A binder for this site on the Nitrosopumilus output domain-containing protein of Thermococcus had to meet two kinds of chemistry at once. The helices presented aromatic and methionine side chains interspersed with amides and glutamates, while the adjoining loop was crowded with charges of both signs. The problem was to cover the nonpolar surface without stripping water from polar groups and leaving them unpartnered. All structures and binding outcomes described here were computed predictions, and none came from an assay.

The target sequence was: MKAELNRALIVATAKELLSQFGPHFLPTLEAYLRAKYNATLEIAGEDPAKFYRAVEELFGEFGASMFFYNLLMELHLKPDKRDKETVIALLKKFAGVEDGE

The starting antibody Fv, numbered sequentially along each chain, was: VH: QITLKESGPTLVKPTQTLTLTCTVSGFPLKVYELHWIRQPPGKALEWLGVIYALGSPSYNAAFMSRLTITKDNSKNQVVLTMNNMDPVDTATYYCAREDFIIQTIDYWGQGTLVTVSS VL: DIQMTQSPSSLSASVGDRVTITCKASQDINDYLAWYQQKPGKAPKLLIYDASNRFTGVPDRFSGSGYGTDFTFTISSLQPEDIATYFCQQDYSTEYTFGQGTKLEIK

Modelled complex:
Amino acid sequence: MKAELNRALIVATAKELLSQFGPHFLPTLEAYLRAKYNATLEIAGEDPAKFYRAVEELFGEFGASMFFYNLLMELHLKPDKRDKETVIALLKKFAGVEDGE
Amino acid sequence: QITLKESGPTLVKPTQTLTLTCTVSGFPLKVYELHWIRQPPGKALEWLGVIYALGSPSYNAAFMSRLTITKDNSKNQVVLTMNNMDPVDTATYYCAREDFIIQTIDYWGQGTLVTVSS
Amino acid sequence: DIQMTQSPSSLSASVGDRVTITCKASQDINDYLAWYQQKPGKAPKLLIYDASNRFTGVPDRFSGSGYGTDFTFTISSLQPEDIATYFCQQDYSTEYTFGQGTKLEIK
């Protein structure tokens, strides 16, 4: 199923980016997600909006911009506007969680 | 200060392979995208390709059969390899950084002229 | 790929003049357009990104506007140091393309 593969690709790419940024980024985010959201990194594919919020809360606005721009580029996704709502919507569409509201 | 510097041979014979190295400083290469762009004498700039933070590349379709872009974050280097050079490939070759906040190429290297002739 | 067409190819103007250069995209690129200044033998320098935003340190006499396919770059009062070639670039698609450039000379 493409949506399930796409969700797994988001998670795998996120792990790789965080590990490249430094040795503490991935473990810190995983601990934060568990403690505050009762979640794992799988949330990156399951609920991109909550994932974006968690990354922004933990690493700040610049950290989130750095992380998500790189994530989108690695996934070959180009947003048509350069704001976080557009980034979140694009990730939801790619992950197959964009059900119409 | 952000700097990018291209280095490599300035003269290449037809059919040979060109290898150019972009050495960067003043920013962490591991989280930035780098582009290669060339400018033939008196002509428009031509985009060749990009290498993303994790080391995957994307190439201009017109050149992709001849291009390889790689990076080594520990050396602050990005390498362009272009096979089967021809005199029409004579150009100034630039590396350039794309910023993730403005999402635009913001800084360029000085460029290196590569002449392809017998 | 997306074709970028600039006009004029060259122009001459006097110090203090208002200079306007246009760039037309072969398809809608939203506001994903940058303007660069390139002096002879030098690397391009970014002036304007996202069609209308000045880059850090760029004097306010430089401006840009447009959305979709038609874009305008303006120097409000030409200075002697503005002798250069100016070109546009789209970053809407992954394959970036450039205008052919406009050579600006001072009378």

In the starting model, the heavy-chain loops lay across the target helices, while the light chain met the target loop from Lys78 to Arg82. Each candidate was built on the best design so far, termed the reference, and compared with it.

Heavy-chain Y52Q/light-chain D91W seemed to hurt predicted binding. Heavy-chain Tyr52, in CDR-H2, had rested against target Met73, and light-chain Asp91, in CDR-L3, had formed a salt bridge with target Arg82. The candidate could not be placed reliably on the target, so the cost of each swap remained unclear.

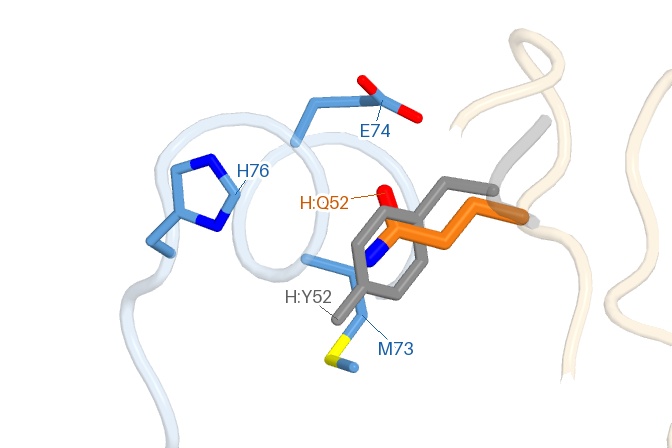
Heavy-chain Y52Q near target Met73, Glu74 and His76, with the old side chain in gray, the new one in orange and target residues in blue. Throughout, dashed lines are the polar contacts of just the one model drawn; the text goes by what most predictions agree on, which may be fewer bonds.

When heavy-chain V31G/light-chain S93D was introduced, the model showed looser binding. Heavy-chain Val31, in CDR-H1, had covered target Phe21 and Met66, whereas light-chain Ser93 had no consistent partner. Glycine would remove that nonpolar cover, a plausible cause, but the swaps were not separated and no dependable structure emerged.

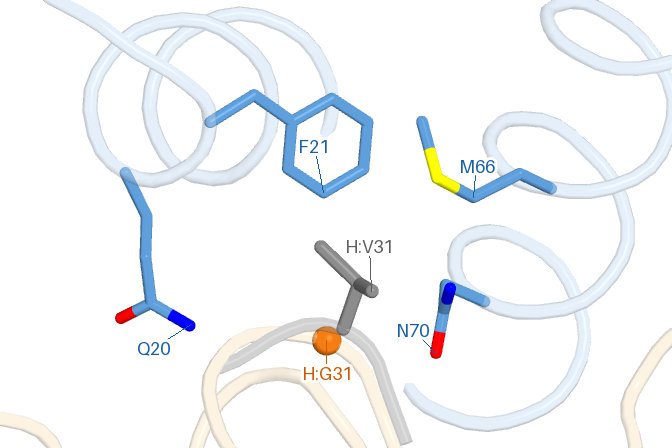
Heavy-chain V31G, superimposed on the reference pose, with target Gln20, Phe21, Met66 and Asn70.

In silico, heavy-chain G55R lowered affinity for the target. This CDR-H2 glycine had only grazed target Glu74. The candidate's binding geometry was uncertain, although a long, charged side chain may have been difficult to accommodate there, even near a carboxylate.

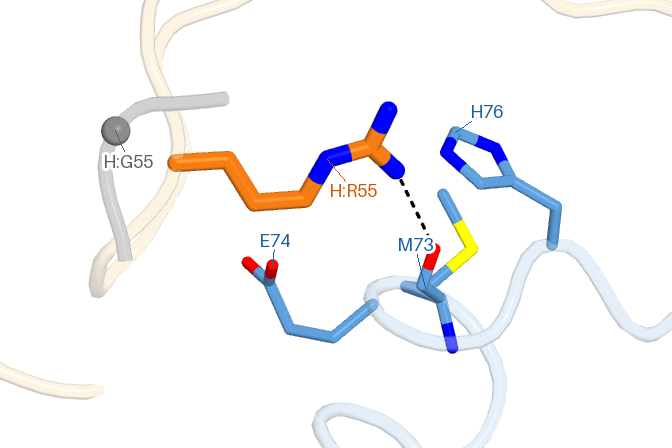
Heavy-chain G55R with target Met73, Glu74 and His76.

The predicted effect of heavy-chain L54H/light-chain Y92V was to weaken binding. Heavy-chain Leu54 had nestled among target Glu16, Leu17, Gln20 and Glu74, while light-chain Tyr92 scarcely reached target Lys78. The more polar histidine was therefore the likelier liability, though no trustworthy pose supported that inference.

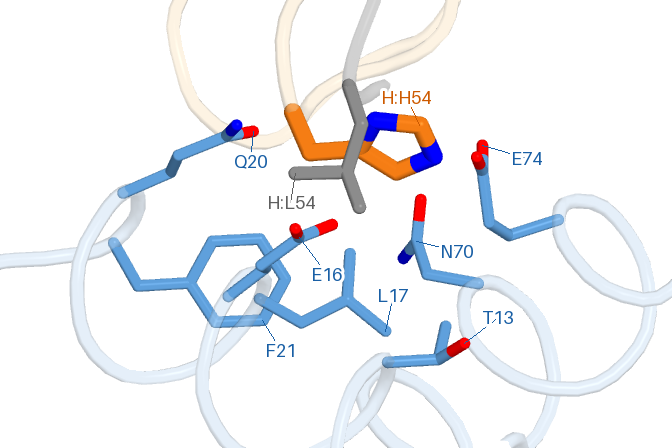
Heavy-chain L54H among target residues including Glu16, Leu17, Gln20 and Glu74.

Given heavy-chain E33M, the candidate was expected to surpass the reference in binding by a wide margin. The CDR-H1 glutamate had lain against target Met73, which could not compensate its charge. Methionine kept that contact and also reached target Tyr69, probably replacing a costly, partly buried carboxylate with favorable hydrophobic packing. This candidate became the reference.

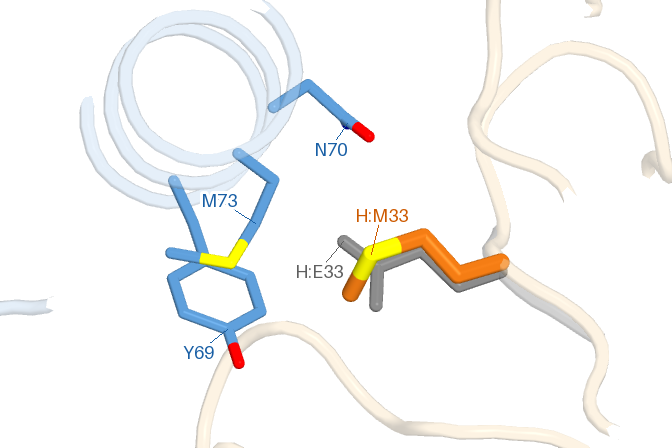
Heavy-chain E33M with target Tyr69, Asn70 and Met73.

Heavy-chain E98Y appeared to damage modelled binding severely. Both the CDR-H3 glutamate and its replacement touched and hydrogen-bonded to target Tyr69, so the local contacts did not explain the result. Elsewhere, heavy-chain Tyr52, Ala53 and Gln103 lost interactions with target His76, Glu74 and Tyr69, respectively, suggesting that the larger ring had displaced its surroundings.

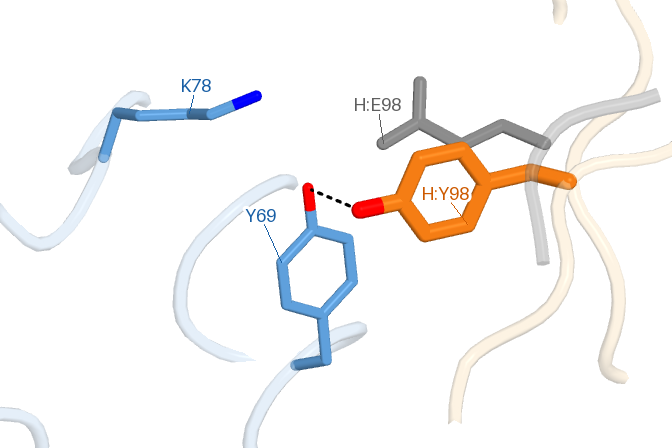
Heavy-chain E98Y with target Tyr69 and Lys78.

Introducing light-chain D91W alone gave looser predicted binding. The backbone hydrogen bond to target Lys78 survived, but the salt bridge to target Arg82 gave way to simple packing, and heavy-chain Gln103 lost its backbone hydrogen bond to the same arginine. An indole was apparently a poorer partner for this cation than a carboxylate.

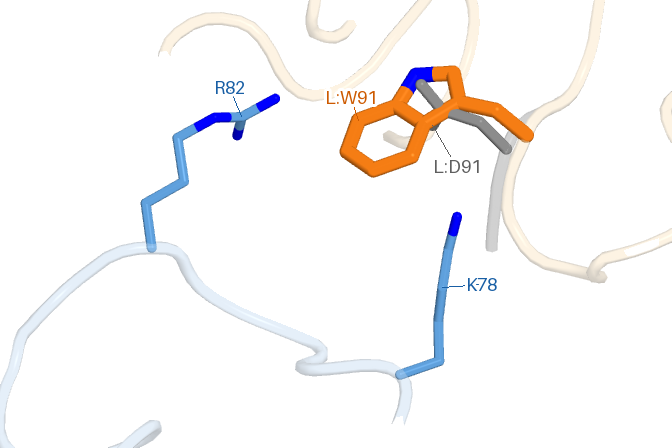
Light-chain D91W with target Lys78 and Arg82.

By computation, heavy-chain L54T/light-chain Y96F reduced affinity. Threonine added a hydrogen bond to target Glu74 but no longer reached target Gln20. Heavy-chain Lys30 also let go of that glutamine, and heavy-chain Ser56 lost its bond to the glutamate. The light-chain swap, in CDR-L3, removed only glancing contacts with target Tyr69 and Lys78. The new hydrogen bond seemingly did not repay these combined losses.

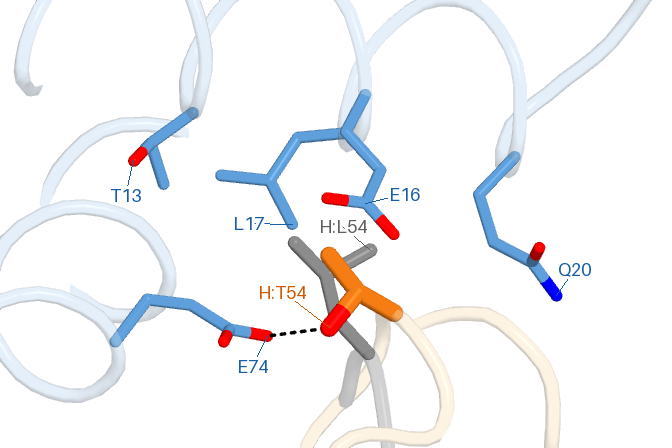
Heavy-chain L54T with target Thr13, Glu16, Leu17, Gln20 and Glu74.

What heavy-chain F100M/light-chain Y32W did to modelled binding was weaken it. Heavy-chain Phe100, in CDR-H3, had spanned target Phe62, Met66 and Tyr69, of which methionine retained only Met66. Heavy-chain Val31 and Ile101 also lost contacts with the helices. The CDR-L1 tryptophan lay broadly along the target loop, so the thinner helical packing seemed the more probable cause, although neither swap was isolated.

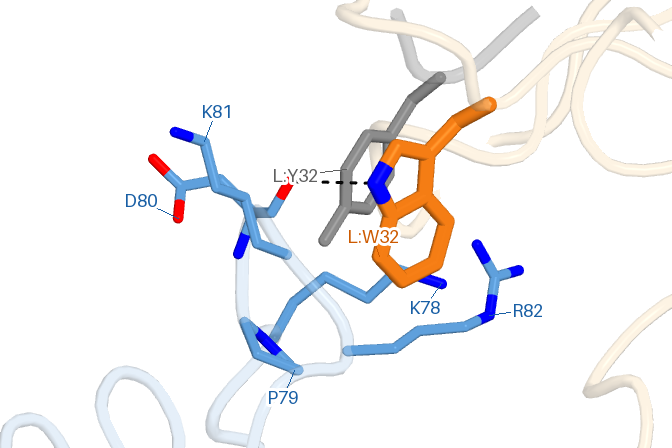
Light-chain Y32W with the target loop from Lys78 to Arg82.

With heavy-chain A53M, predicted binding fell far short of the reference. The alanine had sat against target Asn70, its backbone bonded to target Gln20 and Glu74. Methionine reached target Leu17 and Phe21 but gave up the Gln20 hydrogen bond, while heavy-chain Val31 parted from target Met66 and Asn70. The added bulk probably kept the loops from seating closely.

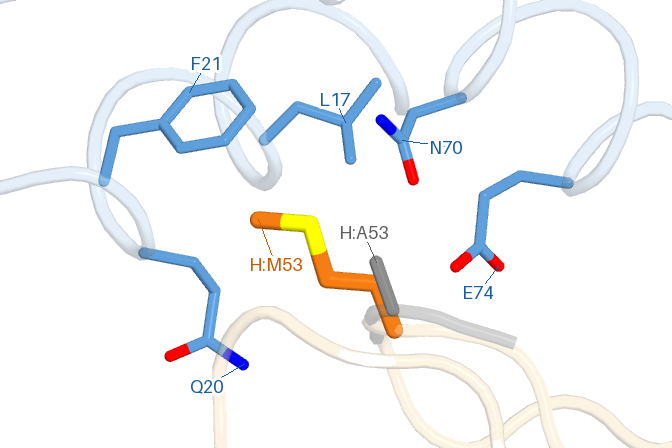
Heavy-chain A53M with target Leu17, Gln20, Phe21, Asn70 and Glu74.

Heavy-chain S58D/light-chain D50N seemed to help computed binding. Where the CDR-H2 serine had lacked a steady partner, aspartate hydrogen-bonded to target His76. In CDR-L2, asparagine exchanged a salt bridge with target Arg82 for a hydrogen bond, and light-chain Asp31 took up an ion pair with that arginine. Either rearrangement could have supplied the gain, and both swaps entered the reference.

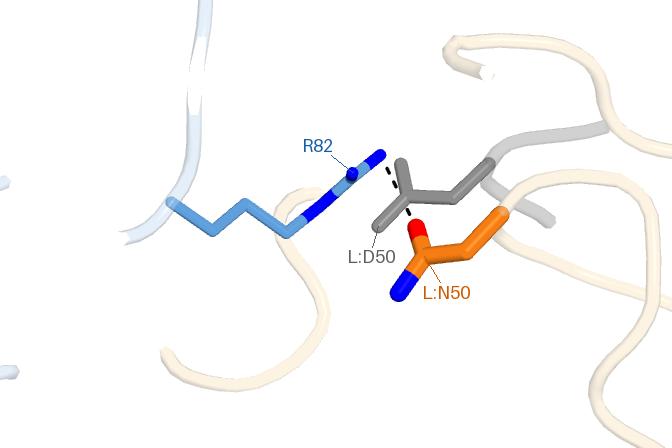
Light-chain D50N with target Arg82.

Once light-chain N30D/Y92A was introduced, predicted binding became much looser. Light-chain Asn30 had hydrogen-bonded to the backbone of target Asp80, and aspartate instead paired with target Lys81. Light-chain position 92 remained marginal. Despite several new polar contacts, heavy-chain Lys30 and Val31 lost packing against target Gln20, Phe21 and Met66, perhaps because the Fv had shifted toward the loop.

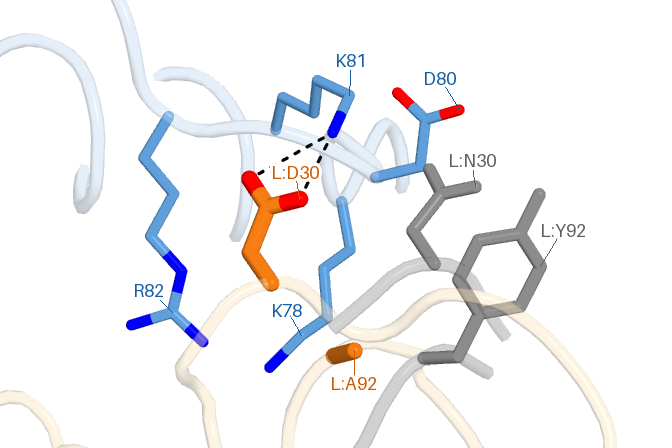
Light-chain N30D/Y92A with target Lys78, Asp80, Lys81 and Arg82.

In silico, heavy-chain G55A left affinity essentially unaltered. Like glycine, alanine merely brushed target Glu74, and a new hydrogen bond from light-chain Tyr96 to target Lys78 brought no evident benefit. The position apparently tolerated a methyl group better than an arginine side chain, but the reference kept its glycine.

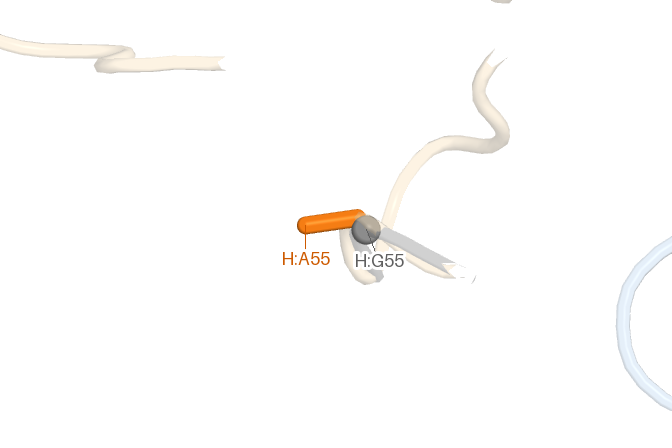
Heavy-chain G55A, with no target residue near enough to be drawn.

The computed effect of heavy-chain A53R/light-chain Y32N was to weaken binding greatly. The swaps replaced the closely seated alanine and a tyrosine that had bonded to the backbone of target Pro79 and Lys81. No reliable complex was obtained. Crowding at heavy-chain position 53 would agree with the A53M result, though the asparagine may have contributed.

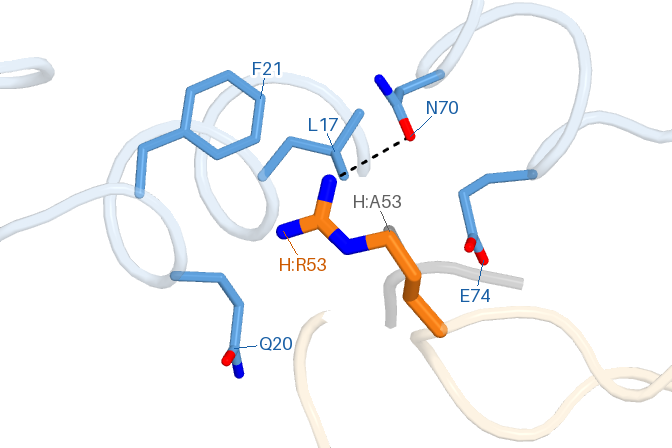
Heavy-chain A53R with target Leu17, Gln20, Phe21, Asn70 and Glu74.

Given heavy-chain L54K, the candidate was expected to bind far less well than the reference. Lysine formed salt bridges with target Glu16 and Glu74 but abandoned leucine's packing against target Leu17 and Gln20, and heavy-chain Ala53 lost its backbone bond to target Glu74. Together with the histidine and threonine candidates, this suggested that nonpolar fit mattered more here than complementary charge.

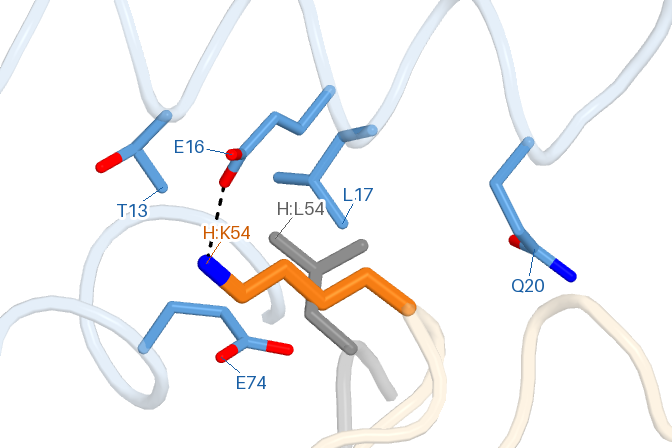
Heavy-chain L54K with target Thr13, Glu16, Leu17, Gln20 and Glu74.

Introducing heavy-chain P28S/light-chain Y32L gave tighter predicted binding. Neither proline nor serine at this CDR-H1 position engaged the target consistently. Leucine retained contact with target Asp80 but shed tyrosine's hydrogen bonds to the loop backbone. Light-chain Tyr96 gained a hydrogen bond to target Lys78, while light-chain Asp31 lost its salt bridge to target Arg82. These contacts did not readily explain the improvement, and the two swaps were carried forward together.

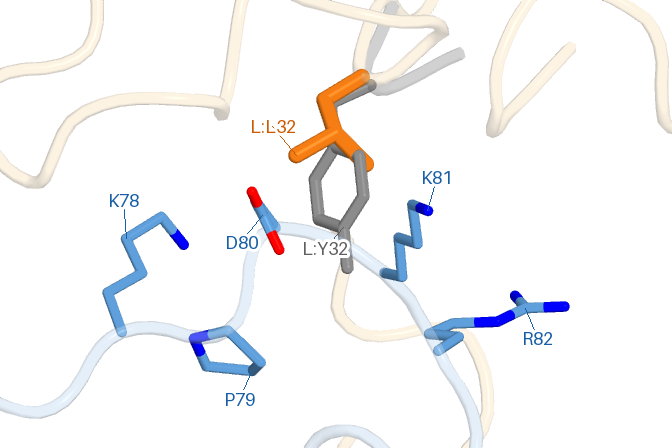
Light-chain Y32L with the target loop from Lys78 to Arg82.

The best design overall thus combined heavy-chain P28S/E33M/S58D with light-chain Y32L/D50N. Its interface was modelled with confidence, and it was predicted to bind far better than the starting Fv.

Its sequence was: VH: QITLKESGPTLVKPTQTLTLTCTVSGFSLKVYMLHWIRQPPGKALEWLGVIYALGSPDYNAAFMSRLTITKDNSKNQVVLTMNNMDPVDTATYYCAREDFIIQTIDYWGQGTLVTVSS VL: DIQMTQSPSSLSASVGDRVTITCKASQDINDLLAWYQQKPGKAPKLLIYNASNRFTGVPDRFSGSGYGTDFTFTISSLQPEDIATYFCQQDYSTEYTFGQGTKLEIK

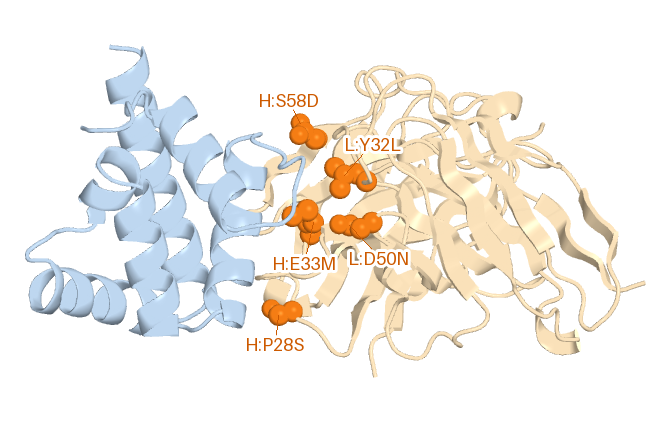
The whole final complex, with the target in pale blue, the binder in pale orange and the side chains that differed from the start as orange spheres.

Taken together, the predictions favored close hydrophobic cover of the target helices. Heavy-chain Met33 lay against target Tyr69 and Met73, and it was the only improvement attributable to a single swap. Heavy-chain Val31 and Phe100 covered the patch formed by target Phe21, Phe62 and Met66, while heavy-chain Leu54 supplied an aliphatic side chain beside target Leu17 and Gln20. Heavy-chain position 53 was best kept small, presumably so that its backbone could reach both target Gln20 and Glu74.

Around this core, the favored design placed compact polar groups at specific partners: heavy-chain Glu98 at target Tyr69, heavy-chain Ser56 at target Glu74, and heavy-chain Asp58 at target His76. Along the charged target loop it retained light-chain Asn30 and Asp91, whereas light-chain position 32 did not require an aromatic ring. The predictions argued against bulky replacements at heavy-chain positions 53, 55 and 98 or light-chain position 91, against a carboxylate facing target Met73, and against gaining salt bridges or hydrogen bonds at the expense of packing on the helices.